Client: The target is an IS110 family transposase from Rhodobacterales, possibly just one domain: MQDTTGIDISKPVLDAFQLATGEHRQFPNDKPGCKALMRWIGKAPARVVFEPTGPCHRLLEQSLTRAGIAIVKVKPRYTNGH

The starting binder is a nanobody: EVQLAESGGGLVEPGGSLRLSCAASGRNFDILLMGWGRQAPGKQRELVATIVDGGETTYVDSVKGRFTISRDNAKNTVYLQMNSLKPEDTAVYYCNALLKTRRGGLQASWGQGTQVTVSS

Predicted complex (target, then binder):
């Protein structure tokens, strides 16, 4: 494991946070954007973490799977019971 | 806002052990992943170990078999047990986390760091 990238997925935007470096970068949520994100991650073997968001994560998941990048889907647990 | 507080660093001889702790505190957040990174003098930060909410762990190859990450969900605390320490493990160790806030936004957070020095 070299780095873990957390991605906040919305309809227009992928908002990516690299844990090791502390870097943050945004990409469009479309094919060119996913390609650019994977190039940015590909500086080291990587794992990607995101919350499933219905259809908005499909393209990203397809792109990561095709590239052989490990995916961990997580569900948040709110501290005050939500 | 969330605060990460590291403790347990210090000076230890080669072959020795230390246990680091990181407590997450604050309101209106949920933790998706916690972990530890480190930065040695003159080097870039690297991830050392992570643990996700489901208990899955990862480690950088240089510490496999020597370091163990664990989590106490009731205390929002993560631990790093470091055994068989070597001089090359000398670094500032940072707790890190991926968080989901009340508004639903994702963010990354890092603590202030705790110094680990391995020297004879």
């Amino acid at each position: 494991m070299q780095d873990t990238t957390g991605i906040d997925i919305s309809k227009p935007v992928l908002d990516a946070f690299q844990l090791a470096t502390g870097e943050h970068r945004q990409f469009p949520n479309d094919k060119p954007g996913c390609k650019a994100l994977m190039r940015w991650i590909g500086k080291a073997p990587a794992r990607v973490v995101f919350e499933p968001t219905g259809p908005c994560h499909r393209l990203l998941e397809q792109s990561l799977t095709r590239a052989g990048i490990a995916i961990v889907k997580v569900k948040p647990r709110y501290t005050n019971g939500h | 806002e969330v605060q990460l507080a590291e403790s347990g660093g210090g000076l230890v001889e080669p072959g020795g052990s230390l246990r680091l702790s990181c407590a997450a505190s604050g309101r209106n957040f949920d933790i998706l992943l916690m972990g530890w990174g480190r930065q040695a003098p003159g080097k870039q930060r690297e991830l050392v170990a992570t643990i996700v909410d489901g208990g899955e762990t990862t480690y950088v190859d240089s510490v496999k078999g020597r370091f163990t990450i664990s989590r106490d969900n009731a205390k929002n605390t993560v631990y790093l047990q470091m055994n068989s320490l070597k001089p090359e493990d000398t670094a500032v160790y940072y707790c890190n986390a991926l968080l989901k806030t009340r508004r639903g936004g994702l963010q990354a957070s890092w603590g202030q760091g705790t110094q680990v020095t391995v020297s004879s």

Where does it sit?

Consultant: Its CDR3 and framework cover target strand residues Gly6 to Asp8 and Phe17, plus nearby Leu19. CDR2 meets target Arg47, and CDR1 lies along the target stretch from Val74 to Thr79. Numbering is sequential along each chain. All structures and binding effects here are inferred by computation, not observed. Each mutant is built on and compared with the reference, the best design so far.

Client: What does F29V do?

Consultant: Phe29 in CDR1 shares a backbone hydrogen bond with target Thr79. Predicted affinity is about the same. Valine keeps that bond and adds contact with Thr79, suggesting the ring is dispensable.

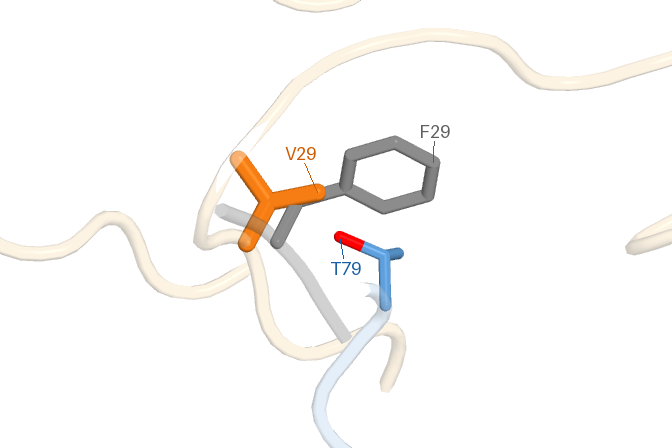
F29V beside target Thr79, with the old side chain gray, the new one orange and target residues blue, as in every close-up. Throughout, dashed lines are the polar contacts of just the one model drawn; the text follows the consensus of the predictions, so the two can differ.

Client: And L32P with L106F?

Consultant: Leu32 in CDR1 rests on target Val74 and Pro76. Leu106 in CDR3 covers target Gly6, Ile7, Asp8 and Phe17, with a backbone hydrogen bond to Asp8. The pair leaves predicted affinity level. Proline retains only Val74, while phenylalanine reproduces leucine's contacts, so its extra bulk seems to add little.

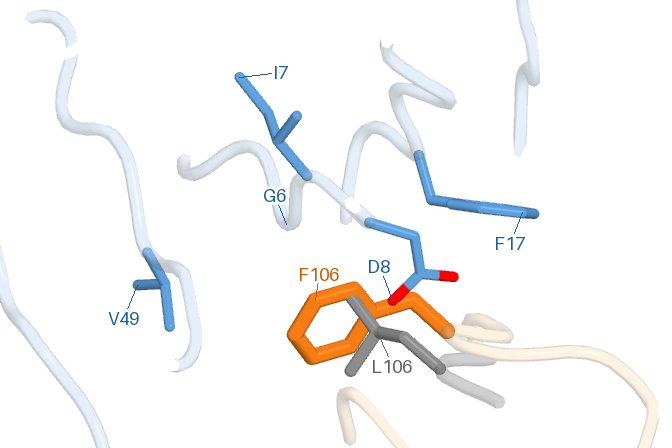
L106F with target Gly6, Ile7, Asp8, Phe17 and Val49.

Client: What about T58Y and K100L together?

Consultant: Thr58 in CDR2 grazes target Met1 and Arg47. Lys100 in CDR3 forms a salt bridge with target Glu51 and touches Pro76. There is no clear predicted change. Tyrosine hydrogen-bonds to target Gln2 and lies against Ala46 and Arg47, while leucine gives up the salt bridge. The effects might cancel.

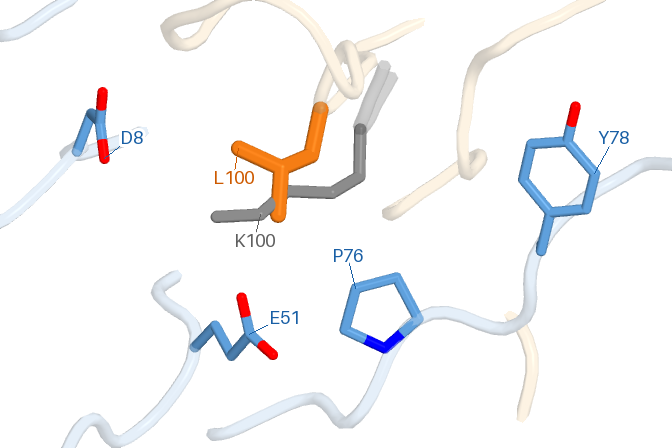
K100L with target Asp8, Glu51, Pro76 and Tyr78.

Client: Suppose the mutation is T58W alone.

Consultant: This replaces the same threonine, lightly touching target Met1 and Arg47. Predicted affinity rises, and the mutant becomes the reference. Tryptophan spreads across target Gln2, Ala46 and Arg47, and binder Glu56 gains a salt bridge to Arg47, though binder Thr50 loses its hydrogen bond there. The broad ring probably covers surface that threonine cannot reach.

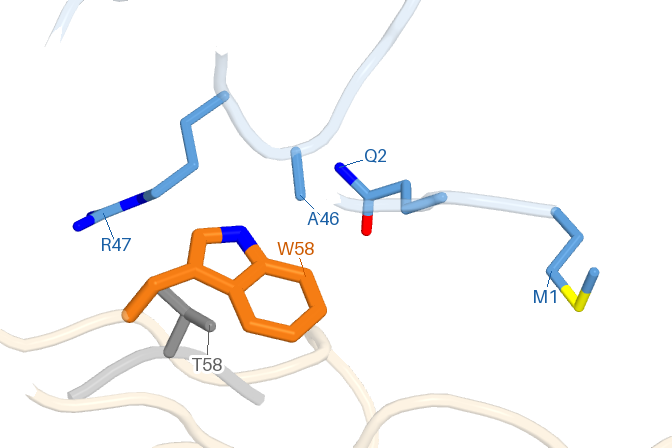
T58W with target Met1, Gln2, Ala46 and Arg47.

Client: How does V52D fare?

Consultant: Val52 in CDR2 sits against target Val72 and Val74. The result is a predicted loss. Aspartate hardly reaches either valine, and binder Glu56 loses its salt bridge. In this pose, the mutation seems to trade hydrophobic contact for a charge without a partner.

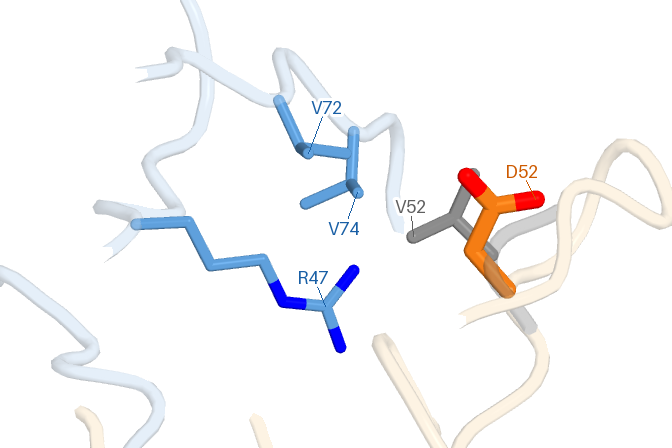
V52D with target Arg47, Val72 and Val74.

Client: What happens with T57V?

Consultant: Thr57 in CDR2 makes a backbone hydrogen bond to target Arg47. Predicted affinity holds steady. Valine only brushes Arg47, so that bond appears to contribute little.

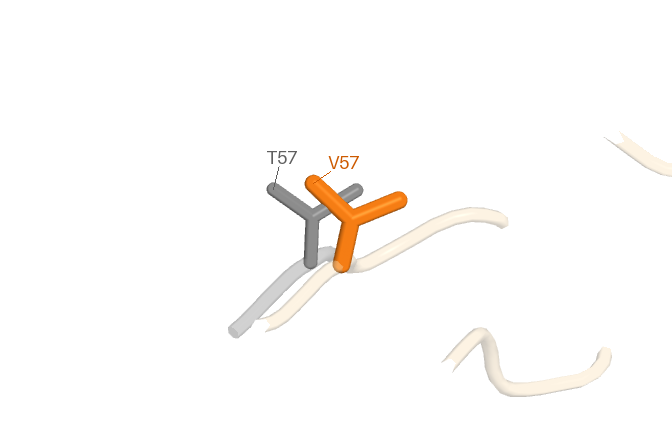
T57V, with no target residue close enough to be drawn.

Client: And L33Y combined with L98A?

Consultant: Leu33 in CDR1 contacts target Val49, and Leu98 in CDR3 skims target Gly6 and Phe17. Predicted affinity falls sharply, and the binder has no reliable modelled placement. Tyrosine may crowd this hydrophobic face, or alanine may leave a hollow, but the two cannot be separated.

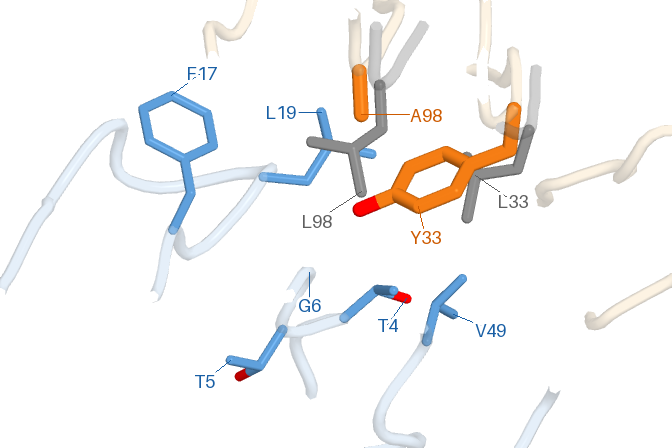
L33Y and L98A with target Thr4, Thr5, Gly6, Phe17, Leu19 and Val49.

Client: What do R27H and N28Y do?

Consultant: Both are in CDR1, where Arg27 just reaches target Asn80 and Asn28 just reaches Tyr78. Predicted affinity is essentially unchanged. Histidine makes no lasting contact, and tyrosine leans on Asn80. This edge of the interface seems to matter little.

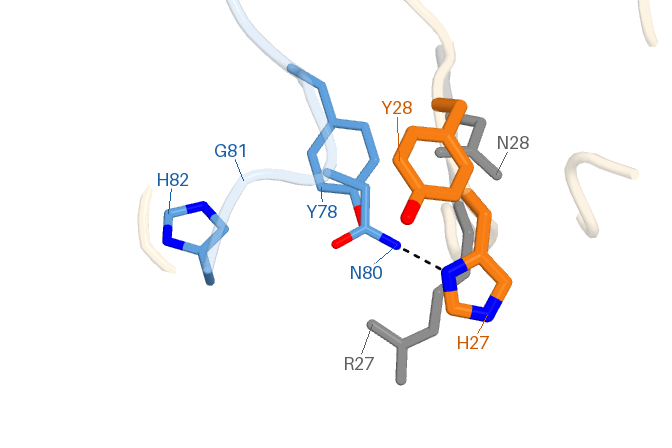
N28Y and R27H with target Tyr78, Asn80, Gly81 and His82.

Client: What if L32P is paired with L98I?

Consultant: Leu32 lies on target Val74 and Pro76, while Leu98 has only faint contact with target Gly6 and Phe17. The pair gives a predicted gain, and both enter the reference. The pose shifts: isoleucine settles against target Phe17, Leu19 and Val49, proline keeps Val74, and binder Val52 leaves Val74. Isoleucine's branching may fit the hydrophobic patch better, although neither mutation is tested alone.

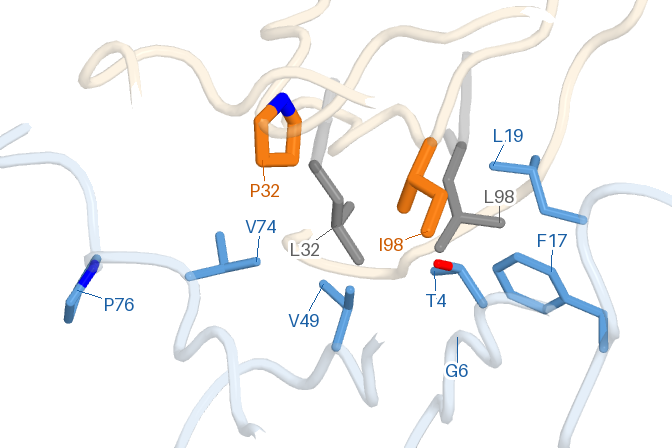
L98I and L32P with target Thr4, Gly6, Phe17, Leu19, Val49, Val74 and Pro76.

Client: How about I98N with G104N?

Consultant: Ile98 occupies that patch of target Phe17, Leu19 and Val49, and Gly104 in CDR3 grazes target Glu51. The predicted loss is large, with no trustworthy binding arrangement. Burying a polar amide among hydrophobic groups is a plausible cause, but losing glycine's flexibility could also distort the loop.

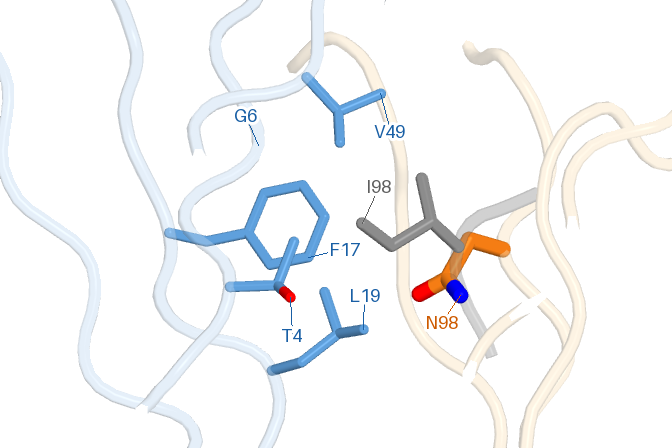
I98N with target Thr4, Gly6, Phe17, Leu19 and Val49.

Client: And P32A with K100G?

Consultant: Pro32 touches target Val74, and Lys100 lies against target Glu51 in a salt bridge. Predicted affinity stays about where it is. Alanine only skims target Val49, Val72 and Val74, and glycine skims Val74 and Arg77. Neither the proline ring nor the salt bridge looks essential.

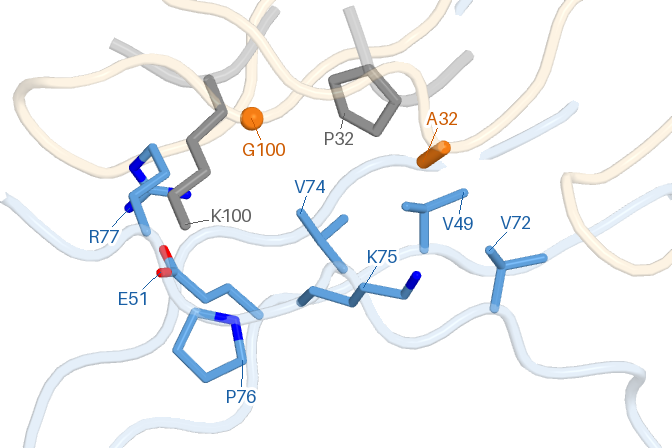
K100G and P32A with target Val49, Glu51, Val72, Val74, Lys75, Pro76 and Arg77.

Client: What comes of D30I plus A108P?

Consultant: Asp30 in CDR1 forms a salt bridge with target Arg77, and Ala108 in CDR3 rests on target Phe17. Predicted affinity rises, so both are carried forward. Isoleucine loses the bridge and lightly touches target Val74, Arg77, Tyr78 and Thr79, while proline stays on Phe17. The contacts do not explain the gain. Proline might stiffen CDR3, but either mutation could be responsible.

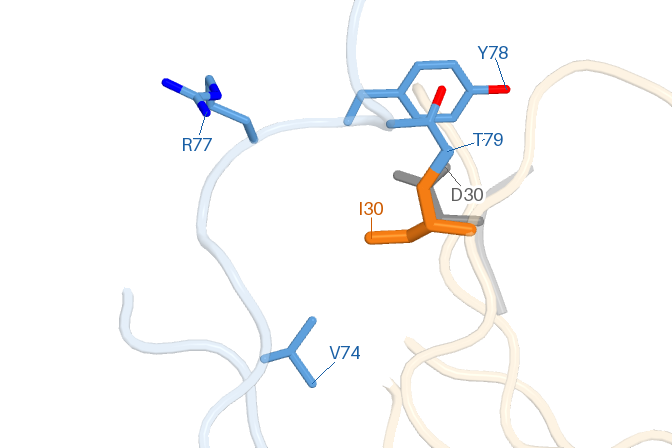
D30I with target Val74, Arg77, Tyr78 and Thr79.

Client: What does V52D do on this reference?

Consultant: Val52 now contacts only target Val72. This time there is a predicted gain, and Asp52 joins the reference. It keeps Val72 and forms a salt bridge with target Arg47, while binder Leu33 gains contact with target Val49. The earlier pose shift probably lets the charge find a partner, with less hydrophobic contact to surrender. A mutation's value can depend on its background.

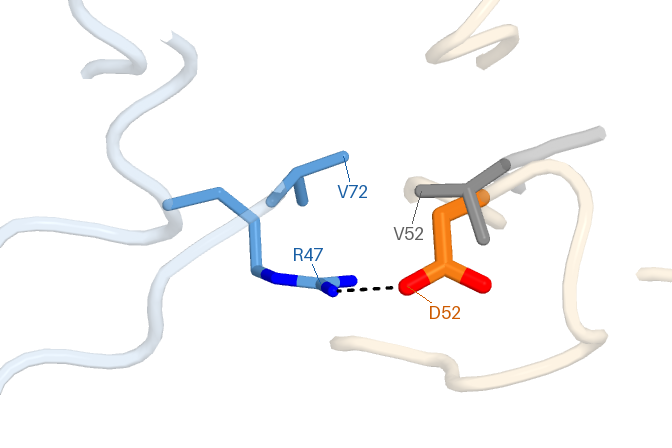
V52D with target Arg47 and Val72.

Client: And L33E with A97S?

Consultant: Leu33 sits on target Val49, and Ala97 in CDR3 is marginally in touch with target Leu19. Predicted affinity falls. Glutamate keeps Val49 and bridges to target Arg47, but binder Asp52 loses its own bridge. Serine stays marginal. The two acids may compete for one arginine, though serine's share is unknown.

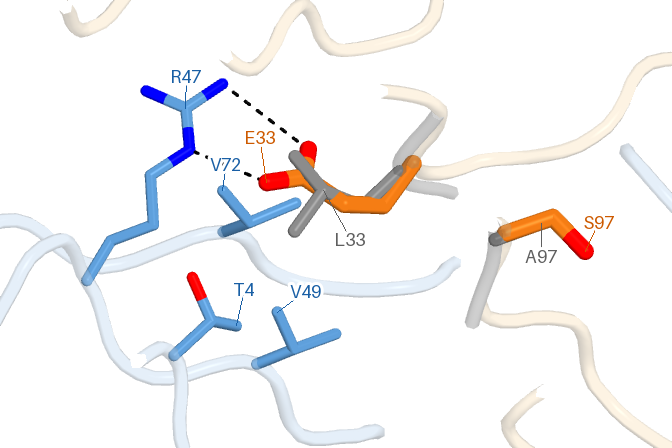
L33E and A97S with target Thr4, Arg47, Val49 and Val72.

Client: What about R27D with D52F?

Consultant: Arg27 brushes target Asn80, while Asp52 pairs with target Arg47 and touches Val72. Together they bring a predicted loss. Asp27 has no stable contact. Phenylalanine lies on target Arg47, Val49 and Val72, but the pose shifts, and binder Leu33 and Leu47 come off target Val49 and Leu19 respectively. The lost bridge and added bulk are likely causes, though not isolated.

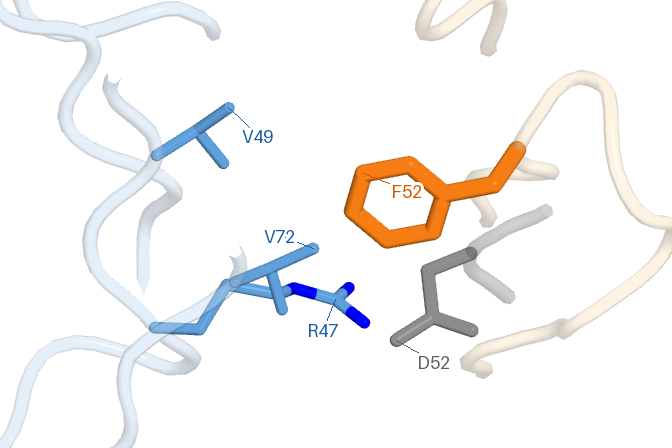
D52F with target Arg47, Val49 and Val72.

Client: How does A97W turn out?

Consultant: Ala97 scarcely contacts target Leu19. Predicted affinity falls steeply. Tryptophan touches Leu19 no better, and binder Leu33, Lys100 and Leu106 lose contact with target Val49, Val74 and Gly6 respectively. The ring may disturb the nanobody's own packing at the base of CDR3.

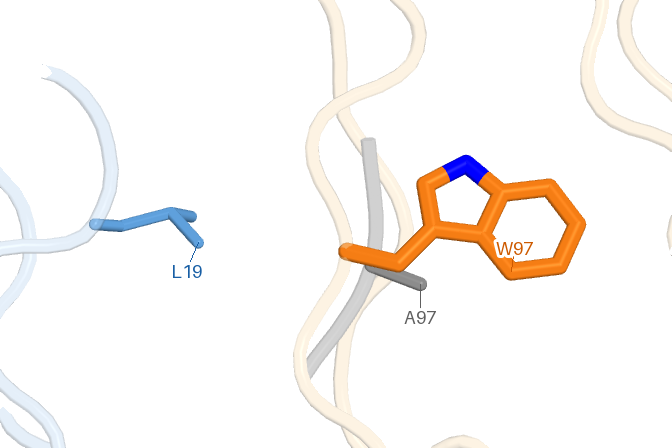
A97W with target Leu19.

Client: And I98W?

Consultant: Ile98 nestles among target Phe17, Leu19 and Val49. A large predicted loss follows. Tryptophan keeps all three and adds target Thr4, Thr5 and Gly6, yet binder Leu106 loses target Phe17 and binder Lys100 loses target Val74. The ring is probably too big and displaces its neighbours, so more contact need not mean better fit.

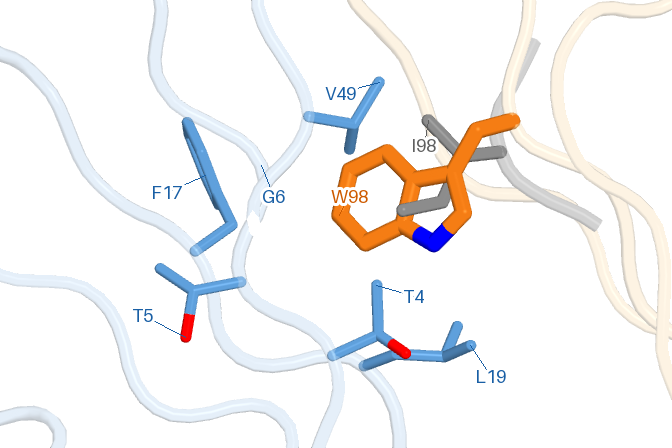
I98W with target Thr4, Thr5, Gly6, Phe17, Leu19 and Val49.

Client: What does R27M do?

Consultant: Arg27 has only its glancing contact with target Asn80. Predicted affinity hardly moves. Methionine finds no persistent partner, consistent with a peripheral position.

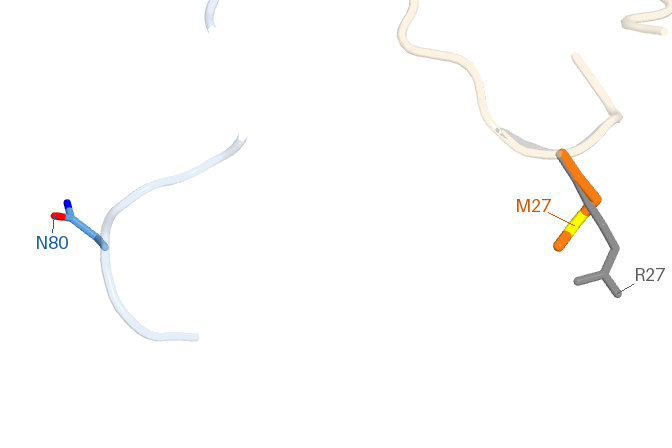
R27M with target Asn80.

Client: Which design is best overall?

Consultant: The one carrying D30I, L32P, V52D, T58W, L98I and A108P: EVQLAESGGGLVEPGGSLRLSCAASGRNFIIPLMGWGRQAPGKQRELVATIDDGGETWYVDSVKGRFTISRDNAKNTVYLQMNSLKPEDTAVYYCNAILKTRRGGLQPSWGQGTQVTVSS

Its predicted affinity is far above the starting binder's, and its interface is modelled with confidence.

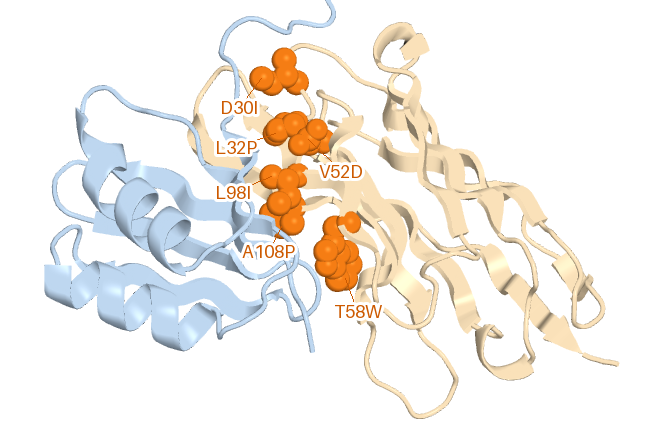
The final complex, with the target pale blue, the binder pale orange and side chains that differ from the start as orange spheres.

Client: So what does this target want from a binder?

Consultant: The predictions favor close hydrophobic cover of target Phe17, Leu19 and Val49. Binder position 98 suits a medium aliphatic side chain such as isoleucine, supported by Leu33, Leu106 and Pro108. Leu106 also keeps its backbone hydrogen bond to target Asp8. Framework Leu47 and Trp110 cover target Leu19, though neither is varied.

Around target Arg47, they favor tryptophan at binder position 58, against target Gln2 and Ala46, and aspartate at 52, provided the pose allows a salt bridge. Binder position 27 is tolerant, and Lys100's salt bridge appears optional.

They argue against tryptophan at binder position 97 or 98. Less certainly, because these come from paired mutations, they disfavor a tiny or polar residue at 98, tyrosine or glutamate at 33, and phenylalanine at 52.